Researcher: The target is the toxin CcdB from Sphingomonadales, possibly just one domain of it, and the binder is an 88-residue minibinder.

Target sequence: MAQFDVYASRSGEELLLDCQSDLLDHFDTRFVVPLVPAQTAQKLTRLHPIFEIDGERHIMATQLASAVDSKELGSHVASLADRRYEILNAVDMLVTGV

Starting binder: SKMSRKQLVAVLFQALSFLLEGDDEALKALKEAYEEYEKKVEESEEENGEDSEETEEIAAEFFQKMRDAYIAFKKTGDSELFIKILFS

The two are predicted to dock like this:
């Protein structure tokens, strides 16, 4: 399980982006952000970056970030490790409002 | 969906743990502060109940301390200021 891996939700139908710091790997919970399908006209913003996963555009719904039990993470779908800075910027904006 | 103040604190704690990667001093202080917060919540829940005003206020206060500490750290780069605000 690596930071910025994407999982299918075990209990739902959405994708979960794992943002958990490696320093907190021992926690029973994971810091996750939902990735939801994006409409074609949807605009990129700093809070809501868009990623293509399995040929479909997904929005990082940063305001819906949560801490979930690790067993809520289902099958591994993708890695967004190459998009680290976009993810960091979105989380920073959630915290600071700027 | 609507989150409780305790859930908001947990999310912010995890977000700051992510954003403070590379600053071991700030991360250690954040973890210590969160553990202290959890003890206060546990004590309040035993005395006043899970959804009491007292418990909600503990969570609201800690949420604001974490946010203020990070904003100050972001502006100054000063880990000591981060810690001072976090434990204020």
């Amino acid at each position: 399980m690596a930071q910025f891996d994407v999982y299918a939700s075990r209990s739902g139908e959405e994708l979960l982006l794992d943002c958990q710091s490696d320093l907190l790997d021992h926690f029973d919970t994971r810091f996750v952000v939902p990735l939801v399908p994006a409409q074609t006209a949807q605009k990129l913003t700093r809070l809501h970056p868009i990623f293509e996963i399995d040929g479909e555009r997904h929005i990082m719904a940063t305001q819906l970030a949560s801490a979930v039990d690790s067993k809520e993470l289902g099958s591994h779908v993708a890695s967004l490790a190459d998009r680290r800075y976009e993810i960091l910027n979105a989380v920073d904006m959630l915290v600071t409002g700027v | 969906s609507k989150m409780s103040r305790k859930q908001l604190v947990a999310v912010l704690f995890q977000a700051l743990s992510f954003l403070l990667e590379g600053d071991d001093e700030a991360l250690k202080a954040l973890k210590e502060a969160y553990e202290e917060y959890e003890k206060k919540v546990e004590e309040s829940e035993e005395e006043n109940g899970e959804d009491s005003e007292e418990t909600e206020e503990i969570a609201a206060e800690f949420f604001q301390k974490m946010r203020d500490a990070y904003i100050a750290f972001k502006k100054t780069g000063d880990s000591e200021l981060f810690i001072k605000i976090l434990f204020s």

What is the site like?

Modeller: It brings together two strand-and-loop stretches from the target's N-terminal part, a short central segment and the C-terminal helix. Every structure and outcome here reflects a computed picture of the interface, with no laboratory measurement behind it. The starting binder has no reliable placement on the target.

Researcher: The first design combines A15F in the binder's helix 1 with K74Y in helix 3. How does it fare?

Modeller: It ranks lower than the start. Both mutations add aromatic rings, but the binder remains unplaced, so no contact explains the drop.

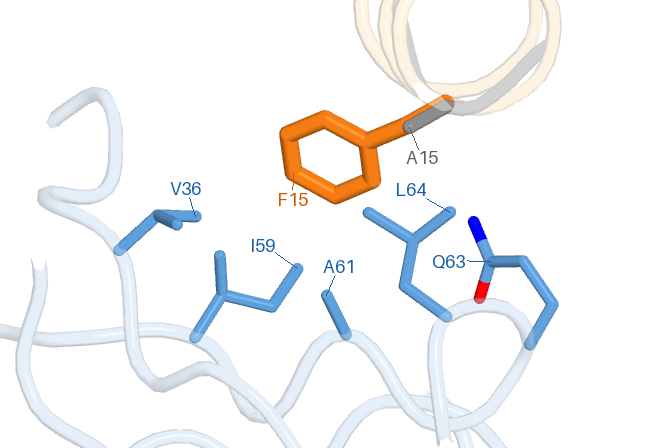
A15F near target Ile59, Gln63 and Leu64, with the old binder laid onto the new pose; the old side chain is gray, the new one orange and target residues blue. Throughout, dashed lines are the polar contacts of just the one model drawn; the text counts only contacts that most of the models share.

Researcher: What about L19V in helix 1 with R67Y in helix 3?

Modeller: Predicted binding is weaker. One mutation shortens a hydrophobic side chain and the other removes a charge, but without a dependable pose neither can be singled out.

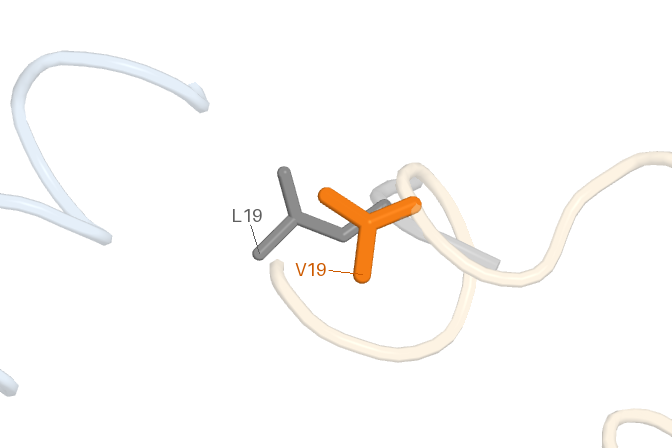
L19V, with the old binder laid onto the new pose and no target residue close enough to draw.

Researcher: And S1E, at the binder's N-terminus?

Modeller: The ranking is essentially unchanged. An acid at the tip of the chain leaves the placement uncertain, and serine stays.

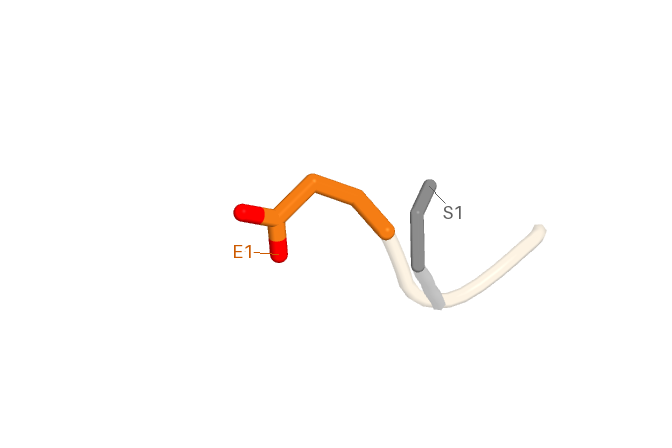
S1E, with the old binder laid onto the new pose and no target residue within drawing range.

Researcher: Suppose helix 1 takes A15E and L19Q.

Modeller: That design underperforms the start in silico. The helix becomes more polar, which may leave less hydrophobic surface to bury, though there is no trustworthy pose to confirm it.

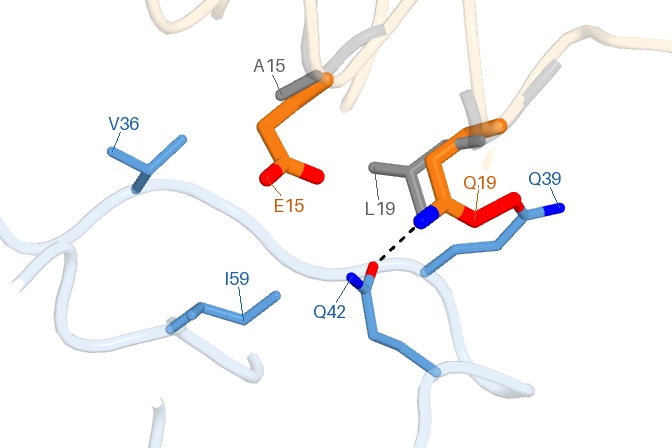
A15E and L19Q near target Val36, Gln39, Gln42 and Ile59, with the old binder laid onto the new pose.

Researcher: What does V11I do in the same helix?

Modeller: Predicted affinity is about level. Isoleucine adds just one carbon, the binder still doesn't settle, and valine is retained.

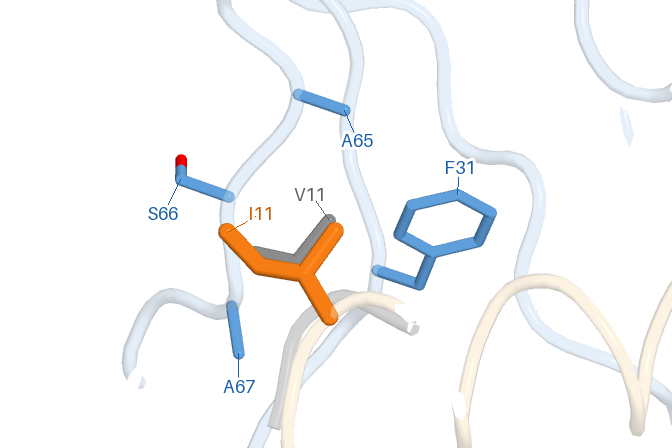
V11I with target Phe31, Ala65, Ser66 and Ala67.

Researcher: How about Q14P, A15R and L19F together?

Modeller: They give a predicted loss. Proline tends to disrupt a helix, so it is a suspect, but three mutations and no credible pose leave the cause open. The start remains the best design so far.

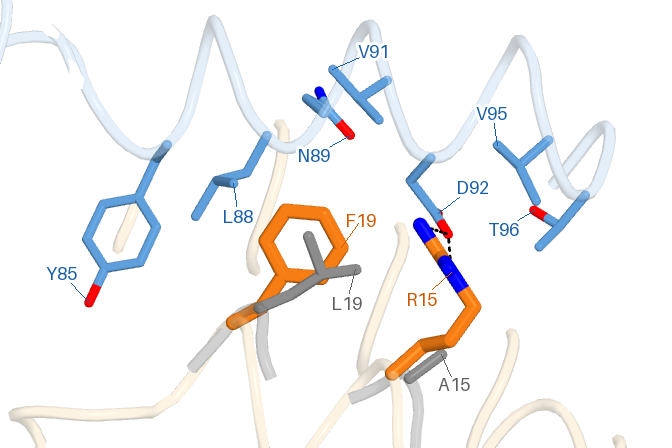
A15R and L19F near target Leu88, Val91, Asp92 and Val95, with the old binder laid onto the new pose.

Researcher: What happens with Q14Y alone, in helix 1?

Modeller: Predicted binding is stronger, and a well-defined pose appears. Where glutamine had no assignable partners, the binder's Tyr14 nestles against target Gln20, Leu24, Phe27, Phe31 and Ala67 and hydrogen-bonds to target Thr29. A broad ring suits this largely hydrophobic patch and probably anchors the helix. This becomes the best design so far.

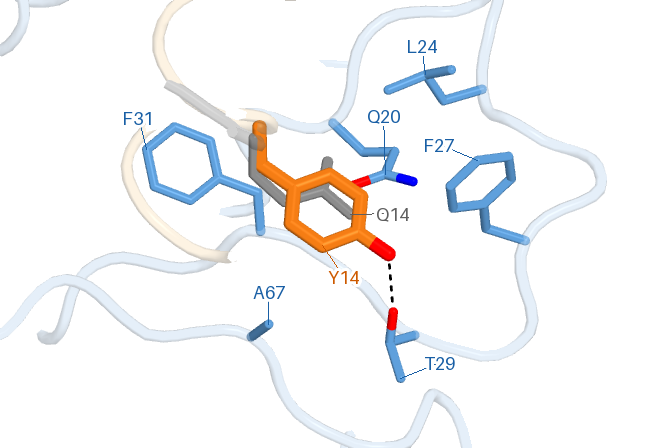
Q14Y with target Gln20, Leu24, Phe27, Thr29, Phe31 and Ala67.

Researcher: Then what about Y14F, which removes the hydroxyl?

Modeller: It ranks about the same. The binder's Phe14 keeps the ring's packing but loses the hydrogen bond to target Thr29, and binder Leu27 slips off target Leu23. The ring seems to matter more than the hydroxyl here. Tyrosine is kept.

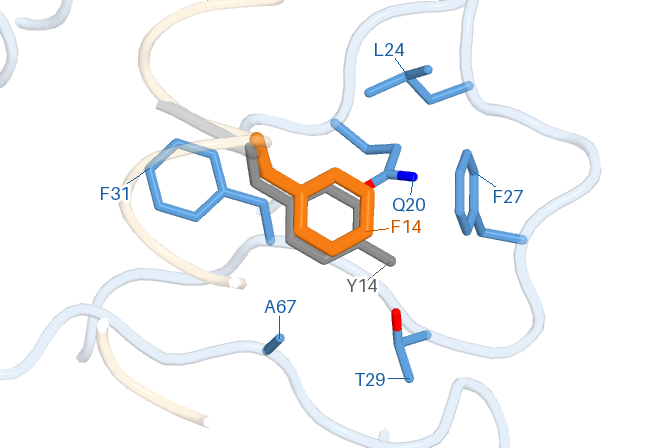
Y14F with target Gln20, Leu24, Phe27, Thr29, Phe31 and Ala67.

Researcher: Over in helix 3, what does R67M do?

Modeller: Predicted affinity is lower, and the pose becomes unreliable. The binder's Arg67 donates hydrogen bonds to the backbone of target Val95 and Thr96, at the end of the C-terminal helix, where exposed carbonyls suit a positive group. Methionine cannot do that, though this may not be the whole explanation.

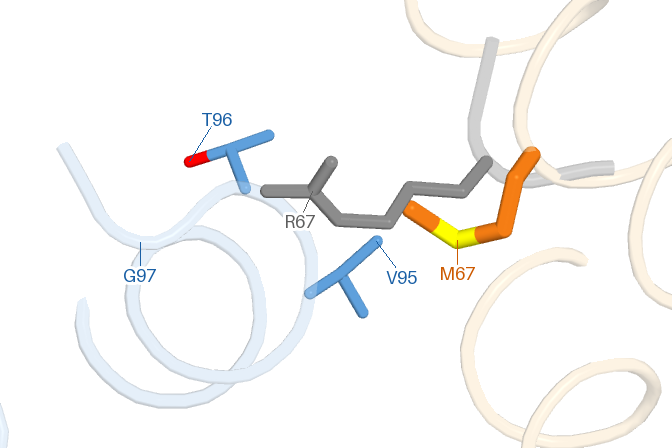
R67M with target Val95, Thr96 and Gly97.

Researcher: And R67F, paired with F18V in helix 1?

Modeller: There is no clear predicted change, so neither is adopted. The binder's Phe18 lies against target Gln3, Phe4, Leu88 and Val91, whereas Val18 meets target Cys19 and Phe31. Binder Phe67 only grazes target Val95, while binder Leu16 and Ser17 lose target Val95 and Leu24, respectively. So arginine's hydrogen bonds are dispensable in this combination, and the contacts don't reveal why it holds up when methionine doesn't.

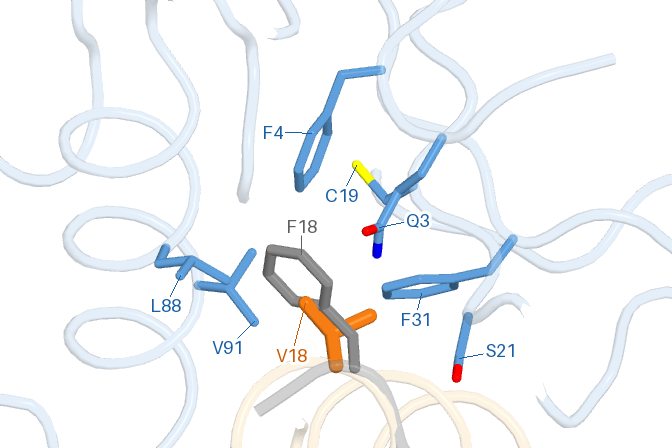
F18V with target Phe4, Cys19, Phe31, Leu88 and Val91.

Researcher: What if Y14F comes with L19E?

Modeller: The predicted loss is large, and the binder no longer has a settled position. Y14F alone is neutral, which points to L19E or the combination. The binder's Leu19 rests on target Val91, Asp92 and Val95, so glutamate would put a charge against hydrophobic side chains and beside another acid.

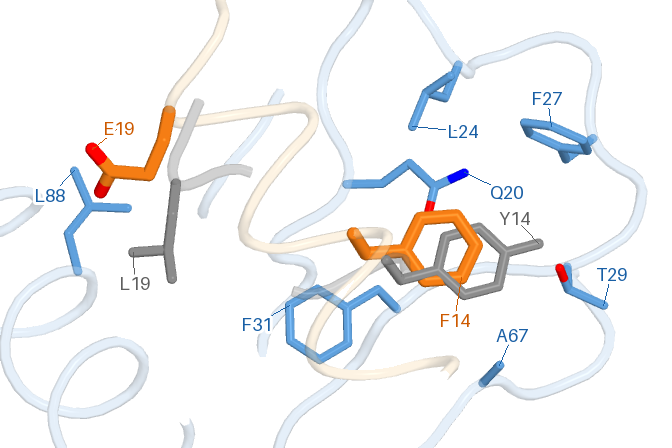
Y14F and L19E with target Leu24, Phe27, Thr29, Phe31 and Leu88.

Researcher: How do Y14V and F18Y fare with K31R in helix 2?

Modeller: That design ranks far lower, with no dependable pose. Valine removes the ring at binder position 14, and tyrosine brings a hydroxyl into the mostly hydrophobic surroundings of binder position 18. The binder's Lys31 only brushes target Leu23 and Leu24, so I suspect helix 1, but the effects can't be separated.

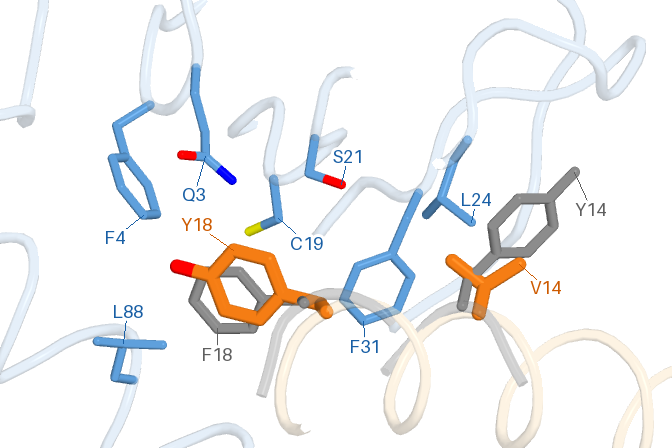
Y14V and F18Y with target Phe4, Cys19, Leu24, Phe31 and Leu88.

Researcher: What about S17A in helix 1 and L27Y in helix 2?

Modeller: The pair outperforms the best design so far in silico, and both are carried forward. Binder positions 17 and 27 keep their respective partners, target Leu24 and Leu23. Binder Phe18 also reaches target Cys19, while binder Glu21 loses its salt bridge to target Arg84. Alanine favors helices and a ring may cover leucine better, but either mutation could be responsible.

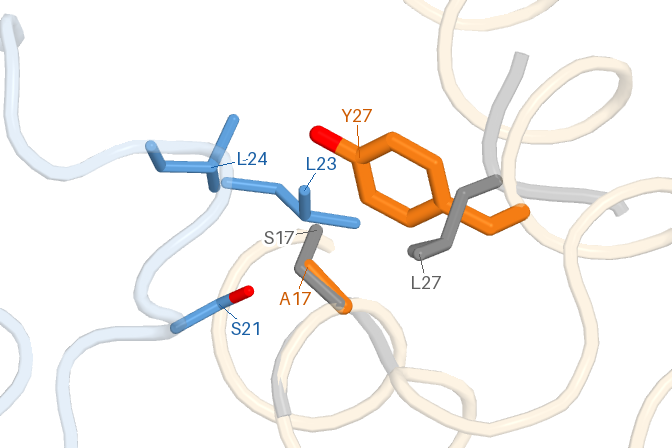
S17A and L27Y with target Ser21, Leu23 and Leu24.

Researcher: And A10I, earlier in helix 1?

Modeller: It brings a predicted gain and is kept. The binder's Ala10 has no consistent partner, and Ile10 makes only glancing contact with target Ala67. However, binder Tyr14 now packs against target Thr29 and hydrogen-bonds to its backbone too, and binder Phe18 picks up target Phe31. The benefit may be indirect, through better seating of the helix.

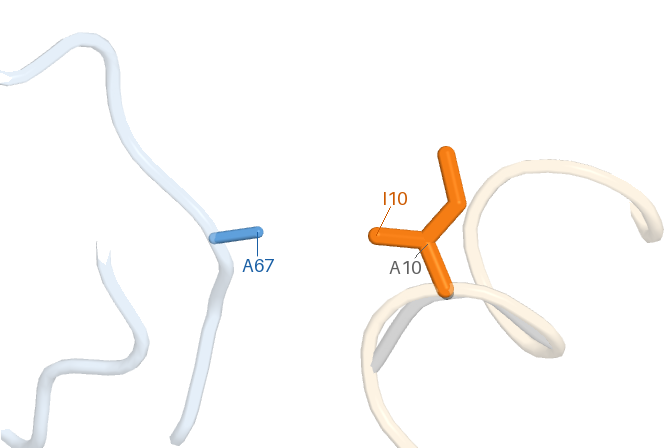
A10I with target Ala67.

Researcher: What do V11E, Y14F and F18H do together?

Modeller: Predicted binding is much weaker, and the placement becomes uncertain. Glutamate charges a binder position touching target Ser66, and phenylalanine gives up the hydrogen bonds to target Thr29. Histidine puts a polar ring where binder Phe18 sits among target Phe4, Cys19, Phe31, Ile87, Leu88 and Val91. The added polarity is a plausible cause, though no mutation is isolated.

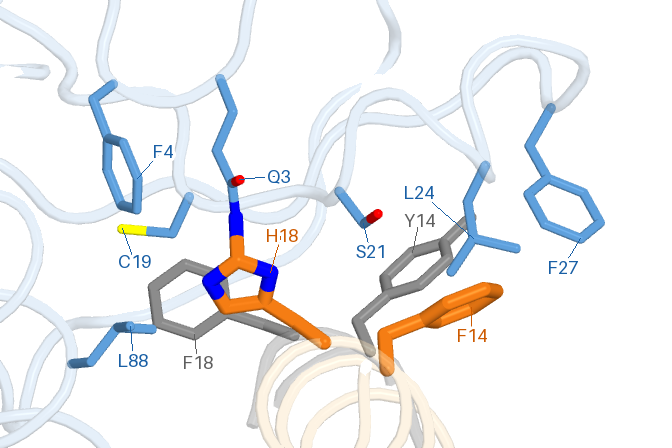
Y14F and F18H with target Phe4, Cys19, Leu24, Phe27 and Leu88.

Researcher: How about V11Y on its own?

Modeller: Predicted affinity is far lower. The binder's Tyr11 still touches target Ser66, but binder Tyr14 loses its packing and backbone hydrogen bond with target Thr29, and binder Phe18 leaves target Phe31. New contacts, from binder Ala17's backbone to target Ser21 and binder Glu21 to target Asp22, don't compensate. The bulky ring probably nudges the helix out of place.

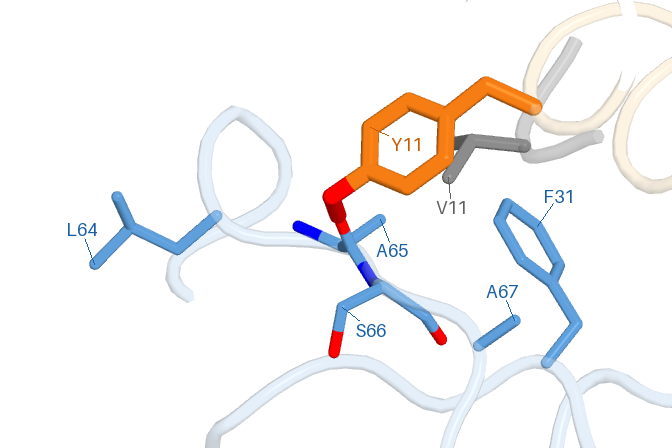
V11Y with target Phe31, Leu64, Ala65, Ser66 and Ala67.

Researcher: What about F18L, Y27F and I71L, one in each of the three helices?

Modeller: That design ranks higher, and all three are kept. The binder's Leu18 holds target Phe4, Cys19, Leu88 and Val91 while releasing Gln3, Phe31 and Ile87. Binder Phe27 covers target Leu24 as well as Leu23, and binder Leu71 touches target Thr96 as isoleucine does. The salt bridge from binder Glu21 to target Arg84 returns. The overall fit may be better, but no single mutation can take the credit.

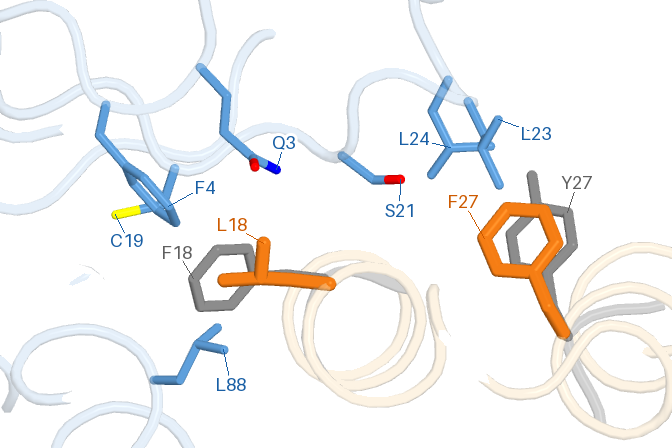
F18L and Y27F with target Phe4, Cys19, Leu23, Leu24 and Leu88.

Researcher: Which design is best overall?

Modeller: That last one, which ranks far above the start and has a confidently predicted interface. It carries A10I, Q14Y, S17A, F18L, L27F and I71L.

Final binder: SKMSRKQLVIVLFYALALLLEGDDEAFKALKEAYEEYEKKVEESEEENGEDSEETEEIAAEFFQKMRDAYLAFKKTGDSELFIKILFS

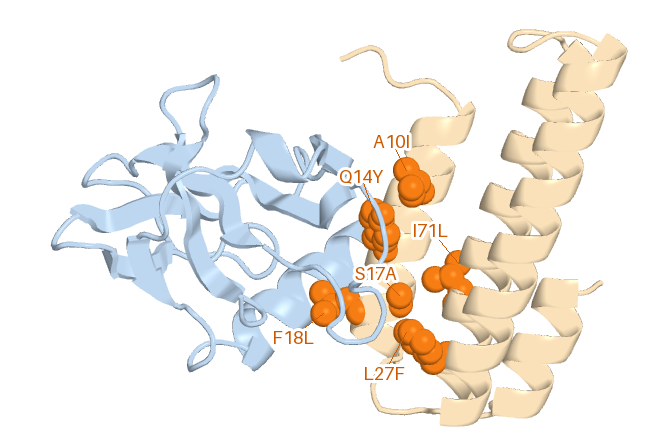
The whole final complex, with the target pale blue, the binder pale orange and side chains that differ from the start as orange spheres.

Researcher: So what does this target want from a binder?

Modeller: The predictions favor a mostly hydrophobic helix 1 with an aromatic ring at binder position 14, set among target Leu24, Phe27 and Phe31. Tyrosine there also hydrogen-bonds to target Thr29, though phenylalanine alone ranks similarly. They favor nonpolar side chains at binder positions 18 and 19, facing target Leu88 and Val91, along with isoleucine at 10 and a compact residue at 11. In the best combination, binder Ala17 and Phe27 cover target Leu24, with the ring also reaching Leu23.

Polar contacts frame that core. Binder Glu21 pairs with target Arg84, binder Arg67 meets the backbone of target Val95 and Thr96, and binder Tyr70 and Lys74 engage target Asp92, although only Arg67 is varied on its own.

The predictions argue against tyrosine at binder position 11 and methionine at 67. Less certainly, since these come in combinations, they disfavor losing the ring at 14, polar rings at 18, and acids at 11 or 19.